# Reading a minibinder interface with Lautropia acyl CoA binding protein

Our target is the acyl CoA binding protein from Lautropia: MTGGYVMSSLEDAFRKAQQDVHDLSVPPGRIMQLRLYALFMQATSGNASGARPGFSDFEARSRWDAWQALSGLAREDAMSEYIAEAGRLKYRQLLGAV

Our starting design is a minibinder of 83 residues: HPLLDRAEAALLPYFKEEEKSAARGYFTYLLNALEARREGMDEKEVATFIRIALNEMSEAVSEYPEAVRMIEQLGKELIKIIS

A model of the two together, with the target as the first chain:
């Protein structure tokens, strides 16, 4: 009944999803790692900001560009997408572990 | 991947020497995007990653219209593969 119940529940699920991704026995592939990074940054920091890394700094530029592609996605929607991806990764890993 | 190997060989000479390491990185990135699709990532999400990489390479070689056209053709082929 406190004013924080809705946000606390989503934020709790988001933190759990982060732990679930961390605890995967097989790490996600490179492109899924970029997507998870971008969703995390959109959820916690909002739209991409700062100087775009130079072309020769491939790793930094790749992460920034993935984040920038999510510009305009609401914080709560970025959390929900992150949670959904984490759930799919857990499910796929359980099927692969069979 | 023969398509990506041929594209890399044809396109790499158009990049400045200091950019060639990053350019090779984008060809590996494209390979990883194809693998993500094969592993079940949604087609629209994979296409977004492919488009990001192709746009970056096109911008880097924008002074060579023939290189830009090769990148556009590569993009058409990659989209067919992930469809």
């Amino acid at each position: 009944m406190t004013g924080g119940y809705v946000m606390s529940s989503l934020e709790d699920a988001f933190r759990k999803a982060q732990q679930d991704v961390h605890d995967l026995s097989v790490p996600p592939g490179r492109i899924m790692q970029l997507r998870l990074y971008a969703l995390f940054m959109q959820a916690t920091s909002g739209n991409a900001s700062g100087a775009r890394p130079g072309f020769s700094d491939f790793e930094a530029r790749s992460r920034w560009d993935a984040w920038q592609a999510l510009s305009g996605l609401a914080r709560e929607d970025a959390m929900s997408e992150y949670i959904a991806e984490a759930g799919r990764l857990k499910y796929r890993q359980l099927l692969g572990a069979v | 991947h023969p398509l990506l190997d041929r594209a890399e060989a044809a396109l790499l000479p158009y990049f400045k020497e200091e950019e060639k390491s990053a350019a090779r990185g984008y060809f590996t990135y494209l390979l990883n995007a194809l693998e993500a699709r094969r592993e079940g990532m949604d087609e629209k999400e994979v296409a977004t990653f492919i488009r990001i990489a192709l746009n970056e390479m096109s911008e880097a070689v924008s002074e060579y219209p023939e290189a830009v056209r090769m990148i556009e053709q590569l993009g058409k082929e990659l989209i067919k593969i992930i469809s």

Let's walk across the site. At one end, the target's Ile31, Met32 and Leu34 form a hydrophobic patch on a helix, flanked by Arg30 and Arg35. At the other, a target loop presents Phe55 and Ser56, with Phe58 just beyond and a charged cluster of Arg52, Arg61 and Asp65 nearby. The binder meets this surface mainly with its second and third helices.

Every structure and binding effect here is computed, and would take experiments to confirm. We compare each variant with the best design so far, which I call the incumbent.

## Along the binder's second helix and the loop after it

We begin with A36Y, and the predicted verdict on binding is much worse. The binder's Ala36, on the second helix, rests against the target's Ile31. With tyrosine there, the binder cannot be placed on the target with confidence, so we have no new contacts to trust. A reasonable inference is that the ring overfills a space suited to a methyl group.

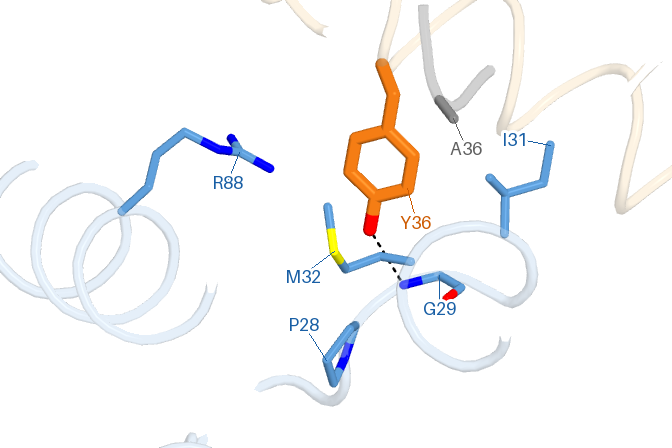
A36Y is shown near the target's Ile31 and Met32, with the old side chain gray, the new one orange and target residues blue, as in all the close-ups. Here and below, any dashes link polar atoms that lie close in one sampled model; some don't hold up in repeat predictions, and the text doesn't count them.

For M41R, the computation gives far weaker binding. The binder's Met41 sits in the loop between the second and third helices and lies against the target's Ile31 and Met32. The arginine variant has no dependable bound arrangement, so I can only suggest that a long, charged side chain suits this greasy patch poorly, especially near the target's Arg35.

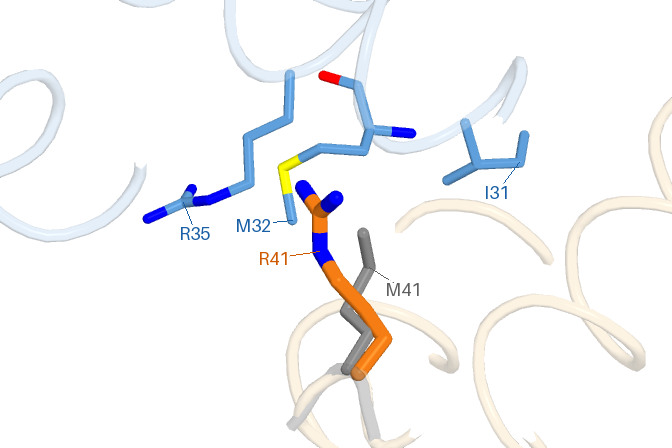
M41R is laid onto the earlier design's pose, beside the target's Ile31, Met32 and Arg35.

A22Y is expected to leave the binder holding the target far less tightly. The binder's Ala22, early in the second helix, tucks against the target's Phe55 and Ser56. Again no reliable complex emerges, perhaps because a large ring keeps the helix from approaching the target loop. The starting design remains the incumbent.

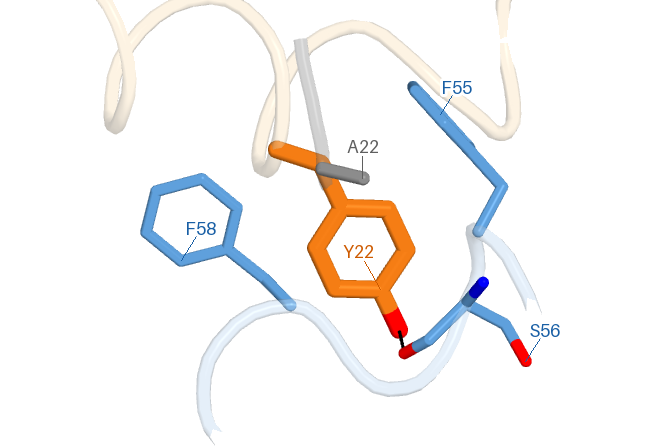
A22Y appears with the target's Phe55, Ser56 and Phe58.

## The binder's acidic side chains

With E45I, the modelled verdict is greatly improved binding. The binder's Glu45, on the third helix, leans on the target's Arg35 and forms a salt bridge with it. Isoleucine gives up the bridge and keeps the packing. Remember that arginine has a hydrocarbon stem beneath its charged tip: covering that stem may be worth more than a charge pair competing with water. We carry E45I forward in the new incumbent.

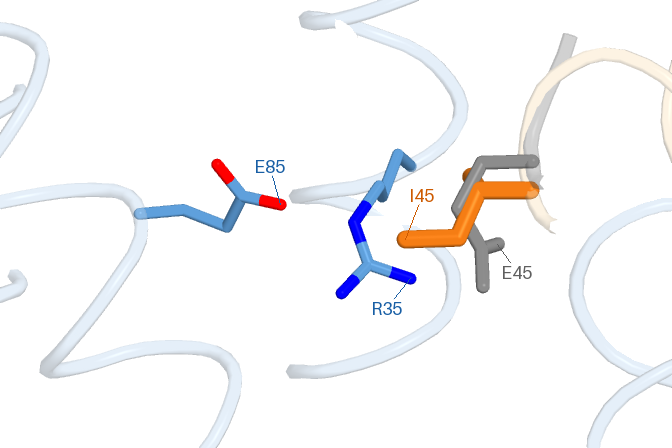
E45I is drawn with the target's Arg35 and Glu85.

Computed binding for E19D is essentially unaltered. The binder's Glu19 touches the target's Phe55, and the shorter aspartate does too. Next door, a backbone hydrogen bond between the binder's Glu18 and the target's Ser56 disappears at no evident cost. The incumbent stays.

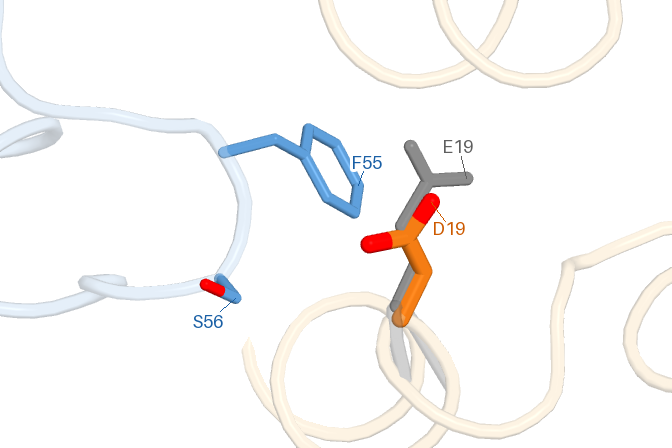
E19D sits beside the target's Phe55 and Ser56.

E56Y, the prediction says, loosens the binder's grip severely. The binder's Glu56, on the third helix, makes salt bridges to the target's Arg52 and Arg61, although it also lies near the like charge of Asp65. Tyrosine trades all this for contact with the target's Phe55. Meanwhile the binder's Tyr26 comes off Phe55, and its Glu18 loses the bond to Ser56. The ring seems to abandon useful polar partners while disturbing its neighbours, and we leave it behind.

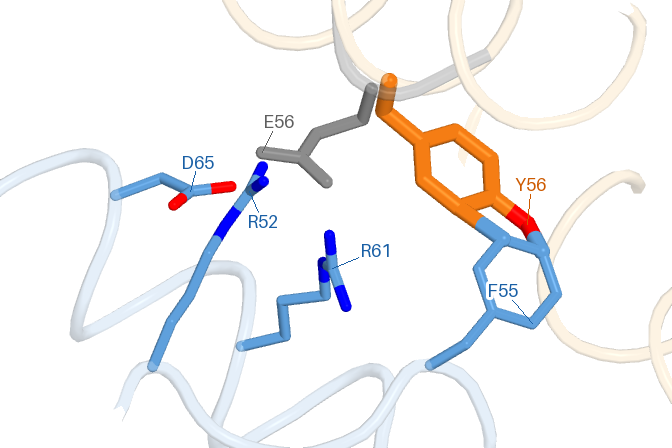
E56Y is shown among the target's Arg52, Phe55, Arg61 and Asp65.

For E39Q, the predicted verdict is steady binding. In the incumbent, Glu39 at the end of the second helix only grazes the target's Arg92. Glutamine makes a backbone hydrogen bond with that residue, yet brings no clear gain, which suggests that this edge contributes little. We keep glutamate.

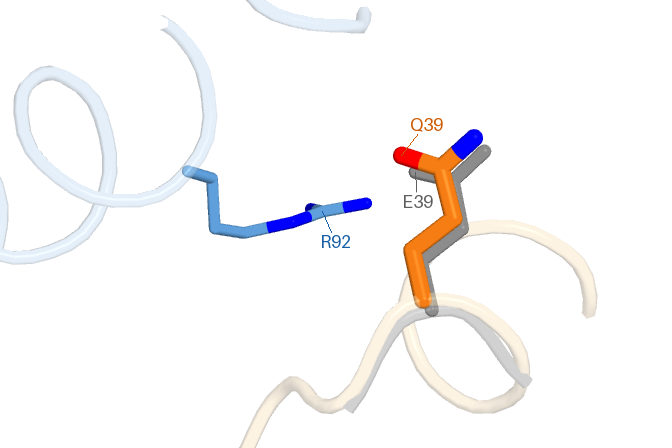
E39Q appears next to the target's Arg92.

## Against the target's phenylalanines and hydrophobic patch

A22G is computed to bind far more weakly. Where the binder's alanine nestles against the target's Phe55 and Ser56, glycine merely brushes Phe55 and Phe58, and the bond from the binder's Glu18 to Ser56 goes too. Removing the methyl group plausibly leaves a gap, and glycine's flexibility may also unsettle the helix.

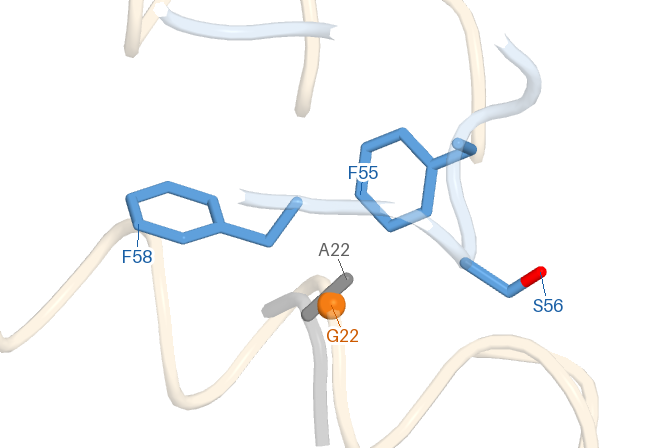
A22G is drawn with the target's Phe55, Ser56 and Phe58.

In the model, Y29F leaves the binder attached less tightly. The binder's Tyr29, midway along the second helix, lies against the target's Ile31, Leu34 and Phe58. Phenylalanine lacks only the hydroxyl and touches the same residues, so the contacts don't explain the loss. The incumbent is unchanged.

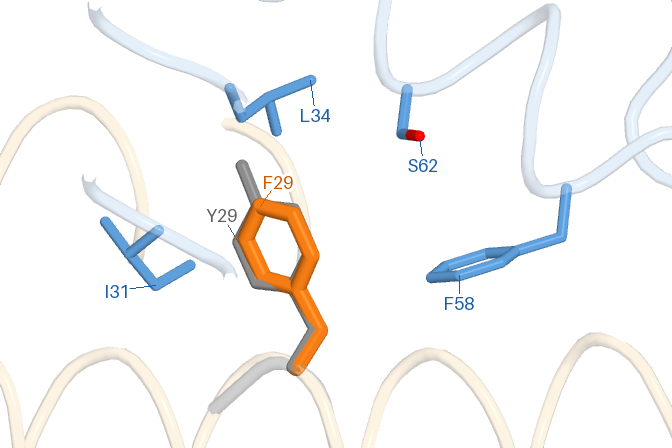
Y29F is shown with the target's Ile31, Leu34, Phe58 and Ser62.

The predicted verdict on Y29L is improved binding. Leucine stays against the target's Ile31 and Leu34 but lets go of Phe58. Elsewhere, the binder's Phe49 now reaches the target's Ala66, and the binder's Glu56 reaches Phe55. Losing the hydroxyl is an unlikely explanation, since phenylalanine loses it too. My reading is that replacing the rigid ring with a smaller aliphatic group lets the third helix settle closer. The incumbent is now E45I+Y29L.

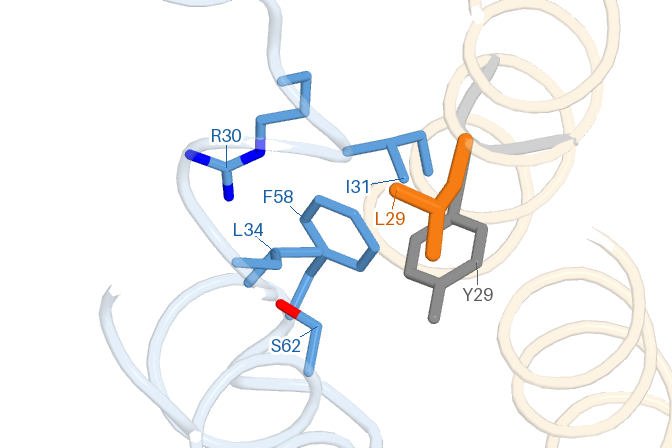
Y29L is shown among the target's Arg30, Ile31, Leu34 and Phe58.

For M41V, computed binding is about the same. The binder's methionine spans the target's Ile31 and Met32, while the shorter valine reaches only Met32. Set beside the arginine result, this suggests that the loop position can give up some reach if it stays nonpolar. Methionine remains.

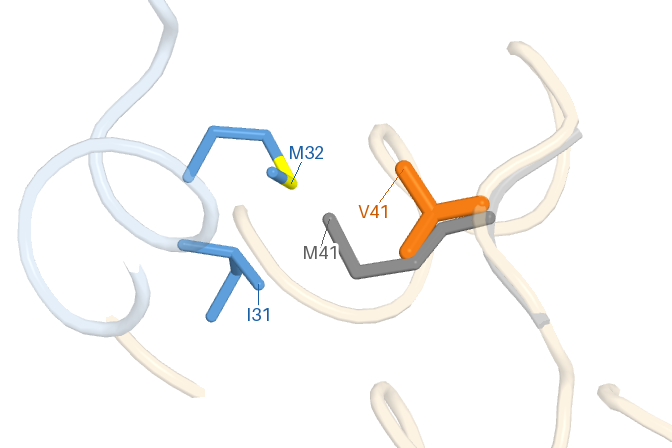
M41V lies beside the target's Ile31 and Met32.

E18Q is expected to leave the binder holding on just as tightly. At the start of the binder's second helix, glutamate and glutamine both make the backbone hydrogen bond with the target's Ser56. The negative charge therefore looks dispensable, and the incumbent stands.

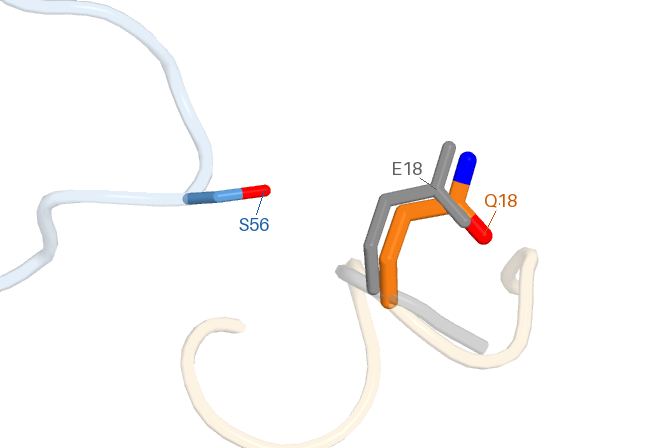
E18Q is drawn next to the target's Ser56.

With Y26R, the modelled verdict is little change in binding. Like the binder's Tyr26, arginine lies against the target's Phe55 and Phe58. It adds a hydrogen bond to the backbone of Phe55, and the binder's Leu29 picks up contact with Phe58. But it also brings positive charge close to the target's Arg61, which may cancel those gains. We keep tyrosine.

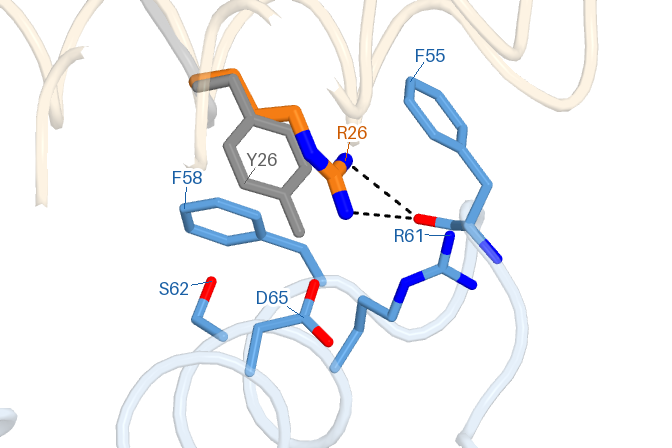
Y26R appears with the target's Phe55, Phe58, Arg61 and Asp65.

The computation for A22V gives much weaker binding. Valine keeps alanine's contacts with the target's Phe55 and Ser56 and even adds Phe58. But look farther out: the binder's Phe15 leaves Phe55, its Glu18 loses the bond to Ser56, and its Leu29 parts from the target's Leu34. The branched side chain appears to wedge the surfaces apart. With tyrosine and glycine also faring badly, I infer a space sized for alanine, which stays.

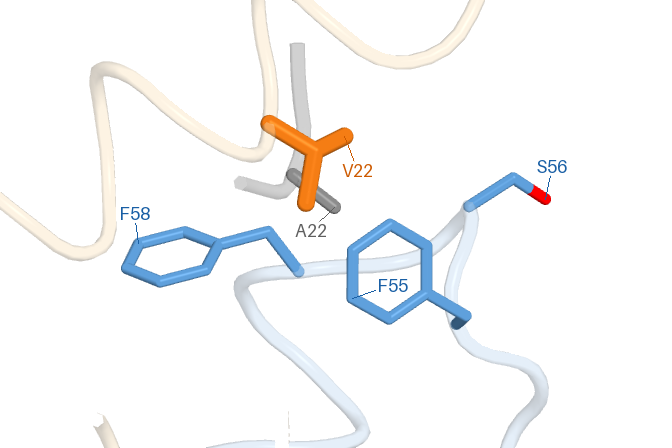
A22V is shown against the target's Phe55, Ser56 and Phe58.

## The target's charged cluster and neighbouring loop

E56N is predicted to tighten the binder's hold. The binder's Glu56 pairs with the target's Arg52 and Arg61 at the price of sitting near Asp65. Neutral asparagine hydrogen-bonds to both arginines and to the aspartate, while staying against Phe55, and the binder's Ile52 gains contact with the target's Ala66.

An amide can both donate and accept hydrogen bonds, which probably suits this mixed cluster. Tyrosine also removes the charge, but makes none of these bonds. The incumbent becomes E45I+Y29L+E56N.

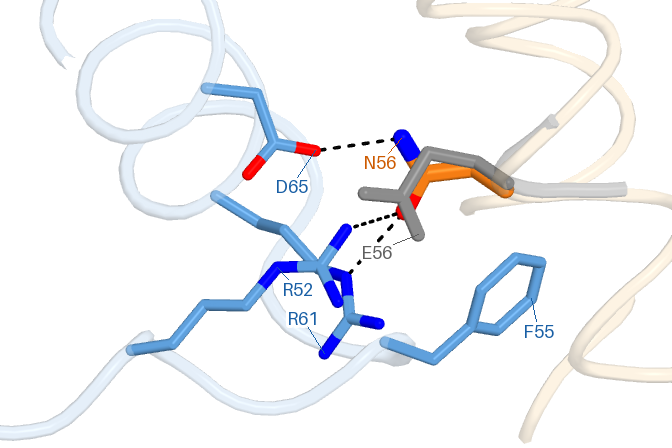
E56N sits among the target's Arg52, Phe55, Arg61 and Asp65.

For E59S, the predicted verdict is that binding holds steady. The binder's Glu59, on the third helix, forms salt bridges with the target's Arg52 and Arg61. Serine has no lasting contact with the target, and the binder's Ile52 slips off Ala66. Those bridges may be worth little once competition from water is counted. Glutamate stays.

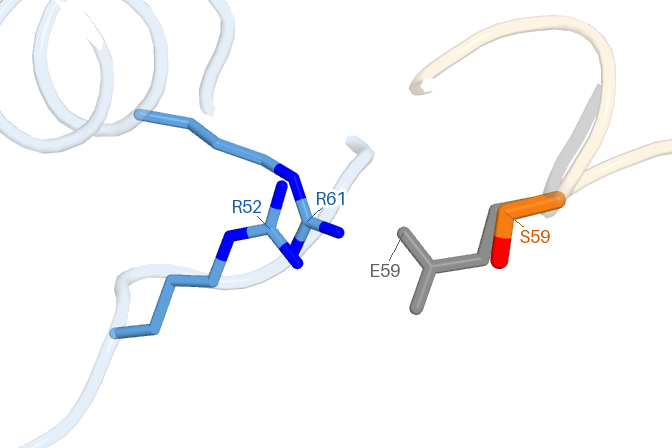
E59S is drawn with the target's Arg52 and Arg61.

Computed binding for E19T is much as before. Threonine touches the target's Phe55 as the binder's glutamate does, while the bond between the binder's Glu18 and the target's Ser56 drops out. As with aspartate, losing that bond seems harmless, so it is unlikely to explain the large setbacks elsewhere. The incumbent holds.

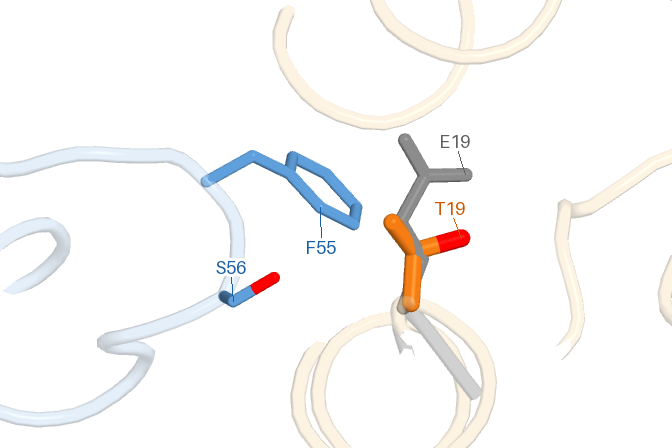
E19T appears beside the target's Phe55 and Ser56.

A60Y is expected to leave the binder bound about as tightly. The binder's Ala60, on the third helix, touches the target's Phe55, and so does tyrosine. The binder's Asn56 loses its contact with Phe55, and its Glu18 loses the bond to Ser56. There seems to be room for a ring here but no net benefit, so alanine remains.

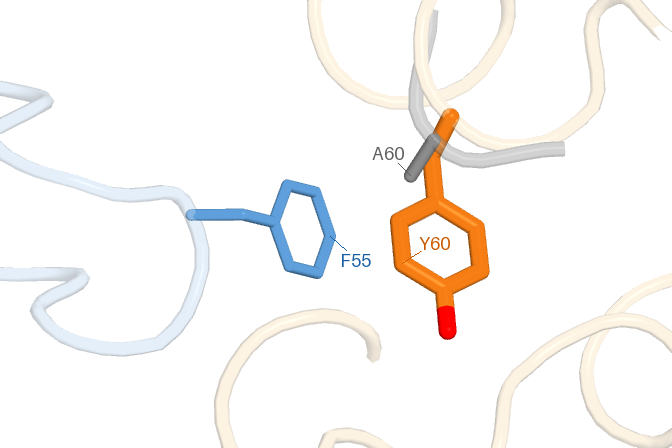
A60Y is shown next to the target's Phe55.

## The interface as a whole

The best design overall is E45I+Y29L+E56N. It is predicted to bind far better than the start, and its interface is modelled with confidence.

Here is its sequence: HPLLDRAEAALLPYFKEEEKSAARGYFTLLLNALEARREGMDEKIVATFIRIALNNMSEAVSEYPEAVRMIEQLGKELIKIIS

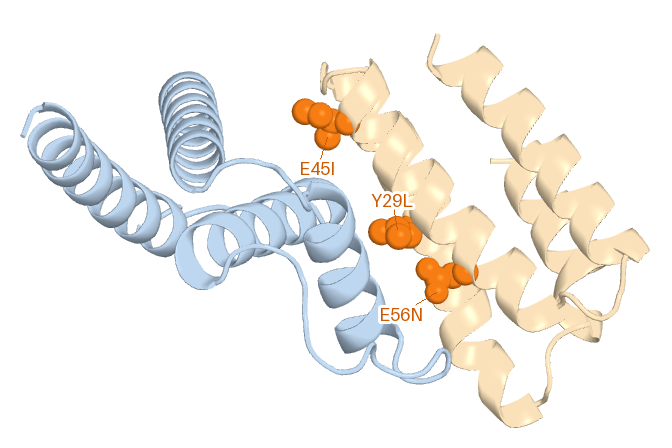
The whole final complex shows the target in pale blue and the binder in pale orange, with side chains that differ from the start as orange spheres.

So what does this target want? Around its Ile31, Met32, Leu34 and Arg35, the predictions favor a hydrophobic binder face: leucine over an aromatic ring at position 29, isoleucine over glutamate at 45, and methionine or valine at 41. The binder's Phe49 and Ile52 extend that face toward the target's Ala66, though neither is varied here.

Against the target's Phe55 and Ser56, the predictions favor alanine at binder position 22. Facing the target's Arg52, Arg61 and Asp65, they favor asparagine at 56, a compact, neutral side chain that can bond with either charge. Binder positions 18, 19, 26, 39, 59 and 60 accept the mutations tried without a clear gain.

The choices they disfavor in the binder are glycine or added bulk at 22, tyrosine at 36 or 56, phenylalanine at 29, and arginine at 41. In these models, the target rewards closely fitted nonpolar packing and a polar partner matched to its whole charged cluster.